# Mutational analysis of a minibinder against a tetratricopeptide repeat protein

The target is a tetratricopeptide repeat protein from Alphaproteobacteria.

Target sequence: MLELVSEPDTINFGDLPEEIDALLQQGVAAYRRDHVRADRLFRQALAAAPQQLPTYFCLYKIHTYQGHLDEAKAVAELGLAEAARQAGWPADWRRWVPHDPLPDGAGRFALYTLKALAFIHLRNNDSTSAANMLGALRRLDPTGAVGWPVVAALAEGIGSE

Starting binder sequence: MTEKQKELLRVLKRFSHSFAKNGFTDEDVEEVKKEVKKLTPQEVREVMAEAGRLQKGFYDELE

This is the structural model for those sequences.
Amino acid sequence: MLELVSEPDTINFGDLPEEIDALLQQGVAAYRRDHVRADRLFRQALAAAPQQLPTYFCLYKIHTYQGHLDEAKAVAELGLAEAARQAGWPADWRRWVPHDPLPDGAGRFALYTLKALAFIHLRNNDSTSAANMLGALRRLDPTGAVGWPVVAALAEGIGSE
Amino acid sequence: MTEKQKELLRVLKRFSHSFAKNGFTDEDVEEVKKEVKKLTPQEVREVMAEAGRLQKGFYDELE
Repeated sequence: MLELVSEPDTINFGDLPEEIDALLQQGVAAYRRDHVRADRLFRQALAAAPQQLPTYFCLYKIHTYQGHLDEAKAVAELGLAEAARQAGWPADWRRWVPHDPLPDGAGRFALYTLKALAFIHLRNNDSTSAANMLGALRRLDPTGAVGWPVVAALAEGIGSE
Repeated sequence: MTEKQKELLRVLKRFSHSFAKNGFTDEDVEEVKKEVKKLTPQEVREVMAEAGRLQKGFYDELE
């Protein structure tokens, strides 16, 4: 008799409630074959625990990949707002100030999400919004820890003209 | 995708696997710039769409 041994293909989302982690893991597993189910599972997690930042990451990544750029933008904006709230930062990213060392946790998530928004805007042919966000990131993350200089290089390749 | 596009994608995939570990060096950024300059704007846009794919690297960005 063969025992079925299945190692979970799980992702480390950090310190999440078990039911939220389970929803996110199910959504990841569903994504490649059932985009609608993946989105539903992630949004179920979002509704149950809107403070859990990894849910916003999962949502905006899958929509960015699929080219659903309006949805990616909308969710990334929600994630940005929640991360800023947790970090104690203004809702308006233009008012954020640099920190040294670069924050961990919610603050780092906020900076990363601003970079993701710049990328989403660039994909959506909105070079002006992307440039404004990249300009803020140059001031806020001068070492490029969240990867904005790579997005800036891509923006140059697409051309500001 | 052309071979030039694949090279930019390879460079971008290397960098997209690390979210919390290290920033990019000036040389990393210059490598991206160099590869981008070999492409048309449309070719860059096509690579950007591909670089966003959900794969193993998608979730490495959380760690």

All structures and binding outcomes described here are computed predictions, not measurements.

## 1. Phe24 to Tyr

Mutating binder Phe24 to Tyr gives a design that outperforms the starting template in silico. This loop phenylalanine lies against target Gly147 and Val150. Tyrosine instead contacts target Gly144 and Pro149 and hydrogen-bonds to the Gly144 backbone. The pose shifts, moving binder Phe19 from target Tyr112 onto Ala145, Val146 and Gly147. The added hydroxyl plausibly suits this target loop because its glycines leave the backbone accessible. This design becomes the template.

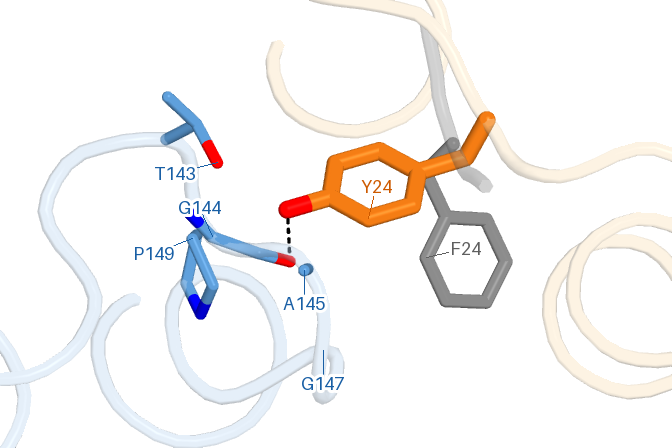
Phe24 to Tyr near target Gly144, Gly147 and Pro149, with the old binder overlaid on the new pose (old side chain gray, new orange, target residues blue). Throughout, dashed lines are the polar contacts of just the one model drawn; the discussion ignores those that don't recur across predictions.

## 2. Pro41 to Ile and Gly52 to Ala

With Pro41 to Ile and Gly52 to Ala, both in binder helix 3, predicted affinity is much lower. Isoleucine meets target Ile158 as proline does, and alanine, like glycine, only grazes target Thr64, Tyr65 and Arg123. In the shifted pose, binder Gln55 reaches target Tyr65, while binder Tyr24 loses its packing against target Gly144. These modest differences do not explain the drop, and neither mutation can be singled out.

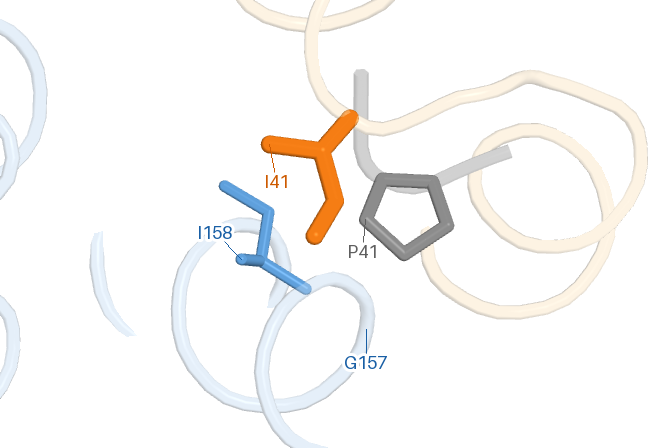
Pro41 to Ile beside target Gly157 and Ile158.

## 3. Tyr24 to His and Arg45 to Asn

The design combining Tyr24 to His and Arg45 to Asn ranks far lower than the template. Histidine sits against target Gly144, Gly147 and Pro149 but lacks tyrosine's hydrogen bond to the backbone. In helix 3, asparagine preserves arginine's hydrogen bond to target Asn125 but gives up the contact with target Ile158. Both replacements are shorter, so insufficient reach at either position may be responsible.

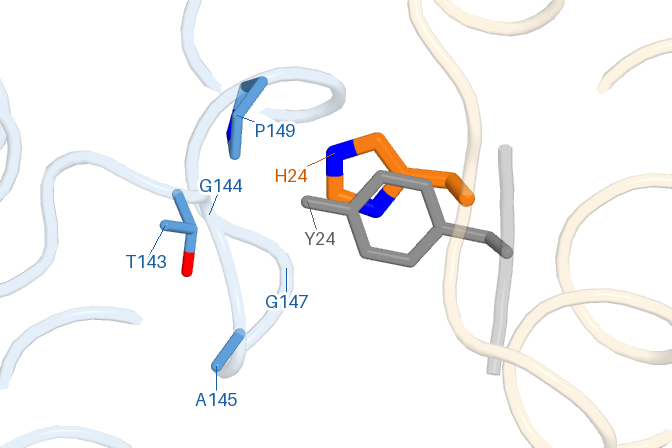
Tyr24 to His with target Gly144, Gly147 and Pro149.

## 4. Ala49 to Lys and Tyr59 to Phe

Ala49 to Lys together with Tyr59 to Phe leaves the ranking essentially unchanged. Lysine, in helix 3, rests against target Arg123, which alanine hardly reaches. In the binder's C-terminal tail, Tyr59 contacts target Ile11 and Phe57, whereas phenylalanine settles among target Ile11, Val28, Tyr31, Cys58 and Ile62. Meanwhile, binder Phe19 leaves target Ala145, Val146 and Gly147 for Phe109. The gains and losses may cancel, and the template is retained.

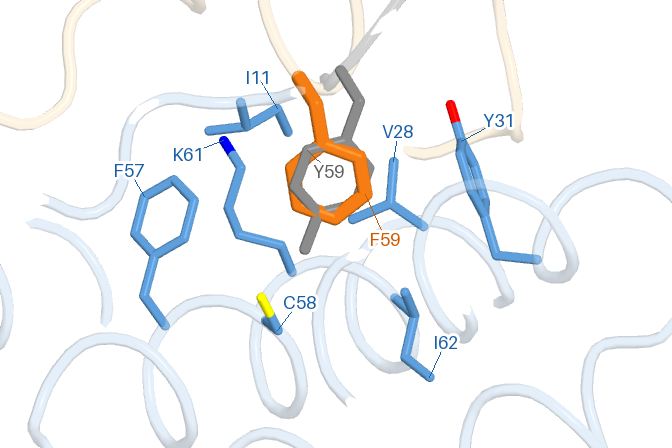
Tyr59 to Phe among target Ile11, Val28, Tyr31, Phe57, Cys58 and Ile62.

## 5. Leu8 to Tyr

Changing Leu8 to Tyr makes the design underperform by a wide margin in silico. The leucine, in binder helix 1, has only glancing contact with target Leu154. The mutant complex cannot be modelled reliably, so its contacts are unknown. A bulkier, more polar ring might disturb packing between the binder's own helices, but this is conjecture.

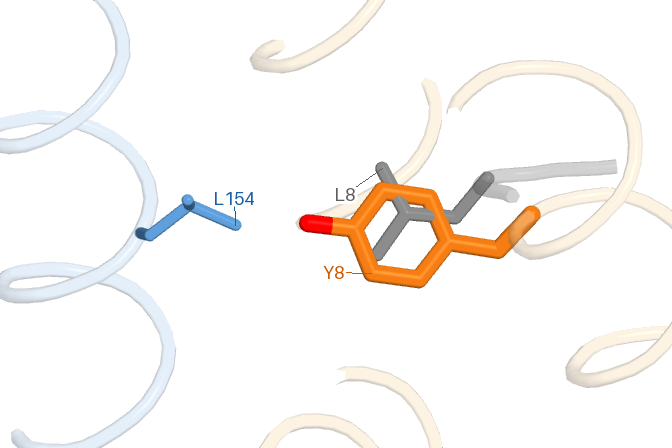
Leu8 to Tyr, shown with target Leu154.

## 6. Val36 to Tyr

Val36 to Tyr, in binder helix 2, sharply lowers predicted affinity. Valine lightly brushes target Ala153, Leu154 and Gly157. Tyrosine lies against target Glu156 and Gly157 and hydrogen-bonds to the glutamate, which also gains a salt bridge to binder Lys33. However, the pose shifts and binder Phe19 loses target Ala145 and Val146. The large ring may fit against this target helix only by displacing the binder.

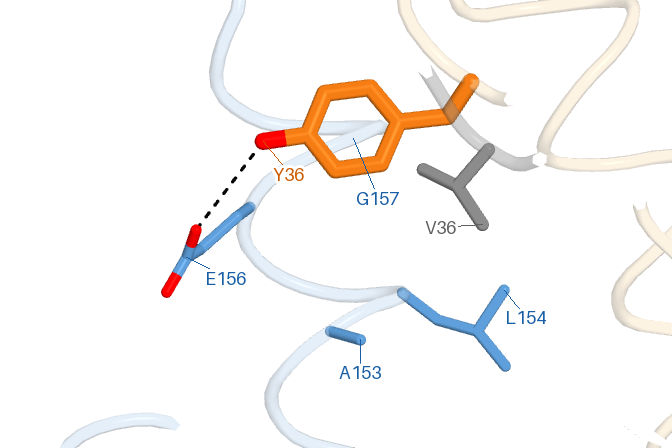
Val36 to Tyr alongside target Ala153, Leu154, Glu156 and Gly157.

## 7. Val36 to Arg

With Val36 to Arg, the design ranks far below the template. Arginine forms a salt bridge with target Glu156, contacts Gly157 and hydrogen-bonds to the Ala153 backbone. As the binder moves, its Phe19 and Lys33 gain target Tyr112 and Ala153 respectively, but its Pro41 loses target Ile158. Complementary charge apparently fails to compensate for extra bulk where a compact valine fits.

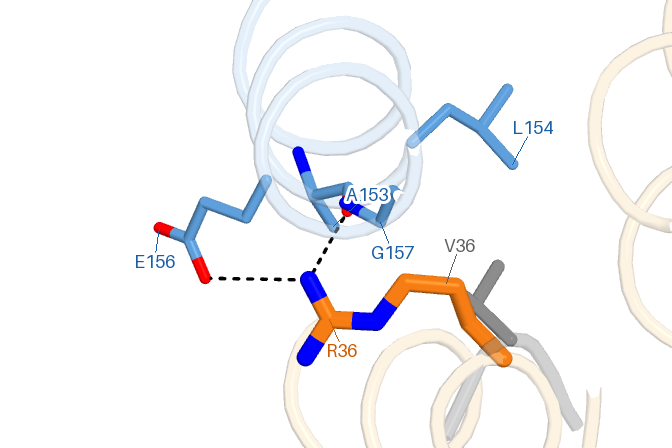
Val36 to Arg near target Ala153, Glu156 and Gly157.

## 8. Phe19 to Ser and Val36 to Trp

Pairing Phe19 to Ser with Val36 to Trp yields much lower predicted affinity. In helix 1, serine keeps none of phenylalanine's contacts with target Ala145, Val146 and Gly147. Tryptophan meets target Glu156 and Gly157 and hydrogen-bonds to the Ala153 backbone, while binder Met48 loses target Arg123. The outcome agrees with the other large residues at position 36, although removing the Phe19 ring may also contribute.

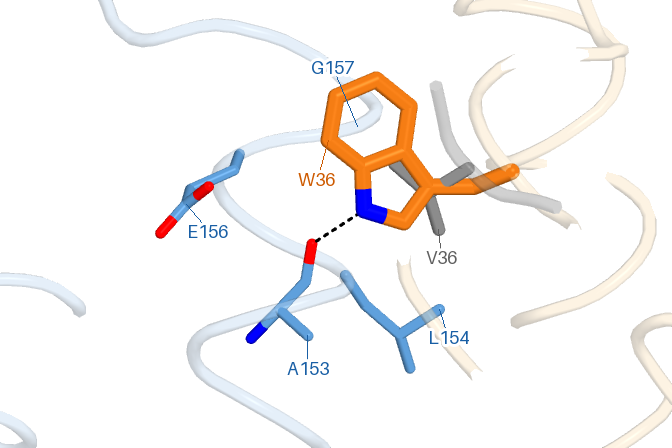
Val36 to Trp with target Ala153, Glu156 and Gly157.

## 9. Leu12 to Ser and Phe58 to Met

The design carrying Leu12 to Ser and Phe58 to Met underperforms the template in silico. Leucine, in helix 1, packs against target Leu154, whereas serine only skims it and Val150. In the tail, methionine keeps phenylalanine's contact with target Lys61 but loses Phe57. Binder Tyr24 also trades packing on target Gly144 and Pro149 for Val150. Reduced hydrophobic contact at either mutated position could account for the decline.

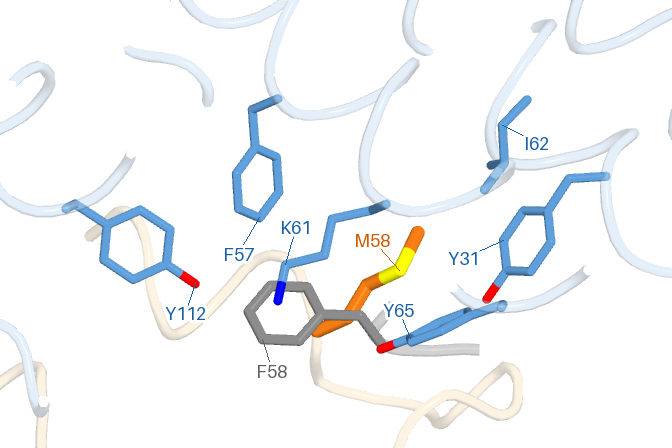
Phe58 to Met near target Tyr31, Phe57, Lys61 and Ile62.

## 10. Val32 to Tyr and Leu62 to Val

Introducing Val32 to Tyr and Leu62 to Val places the design far lower in the ranking. In helix 2, tyrosine contacts target Val150 just as valine does, and neither residue at tail position 62 engages the target consistently. The binder shifts, its Leu12 losing target Leu154 and its Phe19 exchanging target Ala145 and Gly147 for Tyr112. Crowding by the new ring is plausible, but its effect is not isolated.

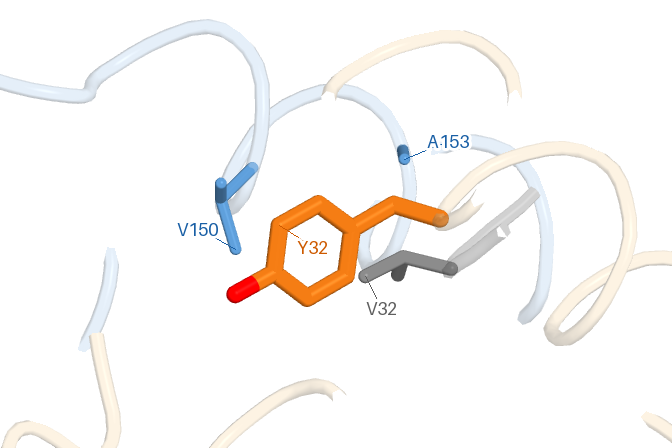
Val32 to Tyr beside target Val150 and Ala153.

## 11. Met48 to Tyr

For Met48 to Tyr, predicted affinity is far lower. From binder helix 3, methionine reaches into a largely nonpolar patch formed by target Phe119, Leu122, Arg123 and Leu154. No trustworthy pose emerges for the mutant. Methionine's flexible chain probably adapts to a space that a rigid ring with a polar tip cannot fill in the same way.

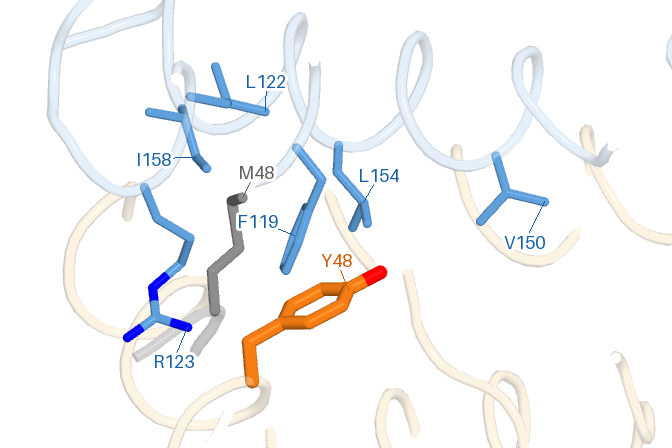
Met48 to Tyr, shown with target Phe119, Leu122, Arg123 and Leu154.

## 12. Gly52 to Trp and Glu63 to His

Gly52 to Trp combined with Glu63 to His ranks lower than the template. Tryptophan spreads across target Lys61, Thr64, Tyr65 and Phe119, where glycine offers little. The terminal histidine grazes target Leu4 and Ile11, replacing a glutamate with no stable partner. Binder Phe19 loses target Ala145, and binder Phe58 loses target Phe57. Accommodating tryptophan may cost more than it adds, though either mutation could be responsible.

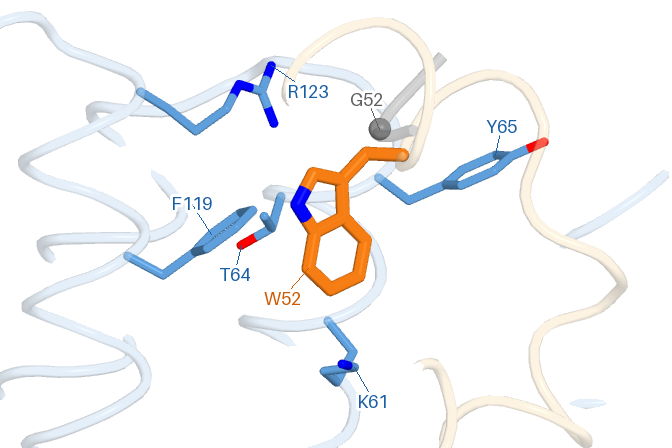
Gly52 to Trp among target Lys61, Thr64, Tyr65 and Phe119.

## 13. Ala49 to Leu

The Ala49 to Leu design underperforms in silico. Both side chains make only marginal contact with target Arg123, so the local interface offers no explanation. Farther away, binder Phe15 loses target Val150, and binder Phe19 leaves target Ala145 and Val146 for Tyr112. New backbone hydrogen bonds from binder Phe19 and Lys21 to target Arg108 seemingly do not make up the difference.

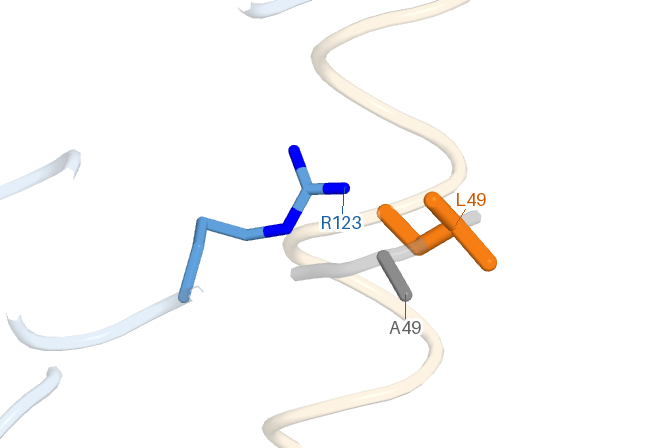
Ala49 to Leu next to target Arg123.

## 14. Glu61 to Val and Glu63 to Val

With the binder tail mutations Glu61 to Val and Glu63 to Val, predicted affinity is much higher. Neither glutamate has a persistent target contact. Binder Val61 now rests on target Val150 and makes a backbone hydrogen bond to target Lys115. Binder Val63 nestles against target Lys61, Thr64 and Phe119, with a backbone hydrogen bond to target Tyr112.

The pose changes, and binder Gly57 and Asp60 add backbone hydrogen bonds to target Tyr65 and Lys61 respectively. Glutamate is costly to bury, so nonpolar replacements probably let the tail settle against the target's helices. The individual contributions are unresolved. Both mutations join Tyr24 in the new template.

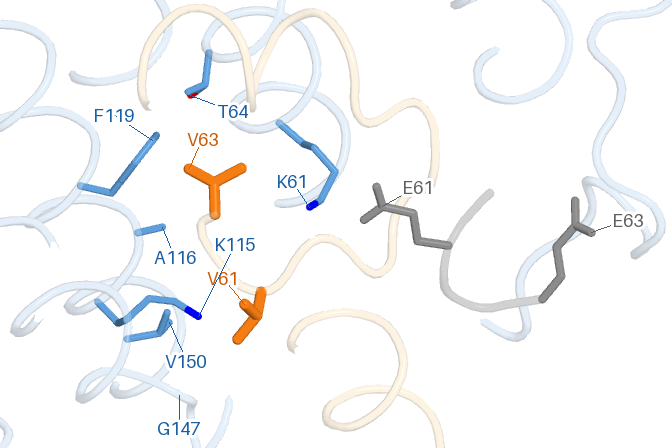
Glu61 to Val and Glu63 to Val near target Lys61, Thr64, Lys115, Phe119 and Val150, with the old binder overlaid on the new pose.

## 15. Arg45 to Val and Phe58 to Ser

Arg45 to Val with Phe58 to Ser ranks lower than the updated template. Valine retains arginine's contact with target Ile158. In this template, binder Phe58 fills a pocket lined by target Ile11, Val28, Phe42, Phe57, Cys58, Lys61 and Ile62. Serine abandons it and hydrogen-bonds to target Glu7, while binder Gly57 loses its backbone hydrogen bond to target Tyr65. Vacating the hydrophobic pocket is the likelier cause, although a cost at position 45 cannot be excluded.

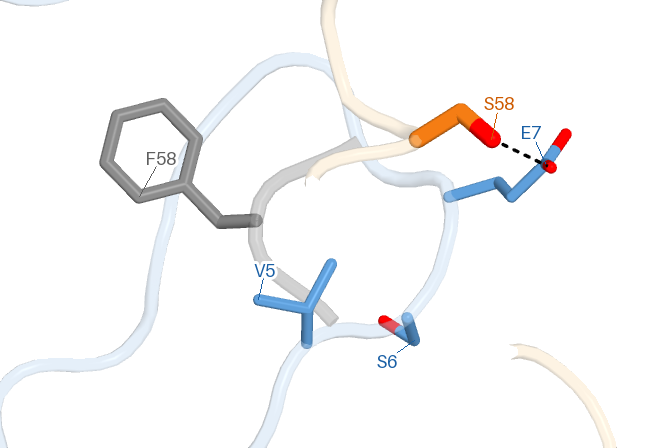
Phe58 to Ser near target Val5, Ser6 and Glu7, with the old binder overlaid on the new pose.

## 16. Phe15 to Val and Gly52 to Asn

The design with Phe15 to Val and Gly52 to Asn outperforms the template in silico. In helix 1, valine gives up most of phenylalanine's contact with target Val150. Where glycine scarcely meets target Tyr65, asparagine contacts both Tyr65 and Phe119 and hydrogen-bonds to target Arg123. A medium-sized amide may suit this mixed aromatic and charged surface better than alanine or tryptophan, but none of these substitutions is tested alone. Both mutations are carried into the template.

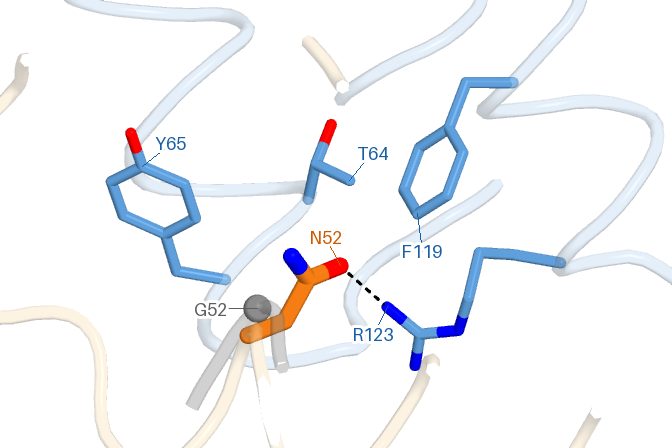
Gly52 to Asn with target Thr64, Tyr65, Phe119 and Arg123.

## 17. Ala49 to Glu

After Ala49 to Glu, predicted affinity is about the same. Glutamate could in principle pair with target Arg123, yet like alanine it stays at the edge of contact and forms no salt bridge. A nearby opposite charge appears insufficient by itself, and the mutation is not kept.

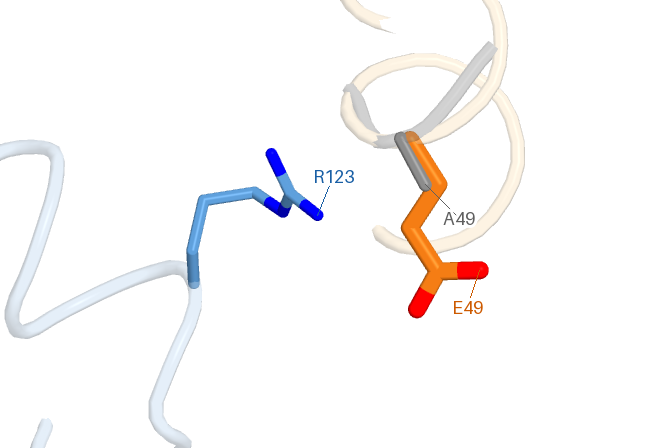
Ala49 to Glu beside target Arg123.

## Final design and target preferences

The best design is design 16, which ranks far higher than the start. It carries Phe15 to Val, Phe24 to Tyr, Gly52 to Asn, Glu61 to Val and Glu63 to Val.

Final binder sequence: MTEKQKELLRVLKRVSHSFAKNGYTDEDVEEVKKEVKKLTPQEVREVMAEANRLQKGFYDVLV

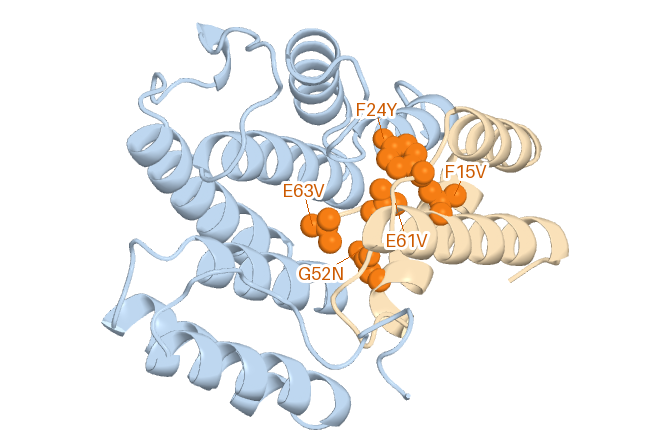
The final complex, with the target pale blue, the binder pale orange and side chains that differ from the start as orange spheres.

The predictions favor a largely hydrophobic interface supported by hydrogen bonds involving the backbone. The largest gain comes with valines at binder positions 61 and 63, which lay the tail against target Val150, Thr64 and Phe119. Binder Phe58 appears to suit the pocket around target Phe57 and Ile62, and flexible Met48 the patch around target Leu122 and Leu154. Binder Leu12 and Phe19 supply further nonpolar contact.

Polar groups are favored at particular sites: binder Tyr24 reaching the target Gly144 backbone and, less certainly, binder Asn52 reaching target Arg123. Binder position 36, and probably 32, does best with a compact residue such as valine against the target helix spanning Val150 to Gly157.

The predictions disfavor bulky residues at binder position 36, even when they add hydrogen bonds or salt bridges, as well as tyrosine at 8 or 48 and leucine at 49. Serine at 12, 19 or 58 is also best avoided, though that evidence comes only from paired mutations.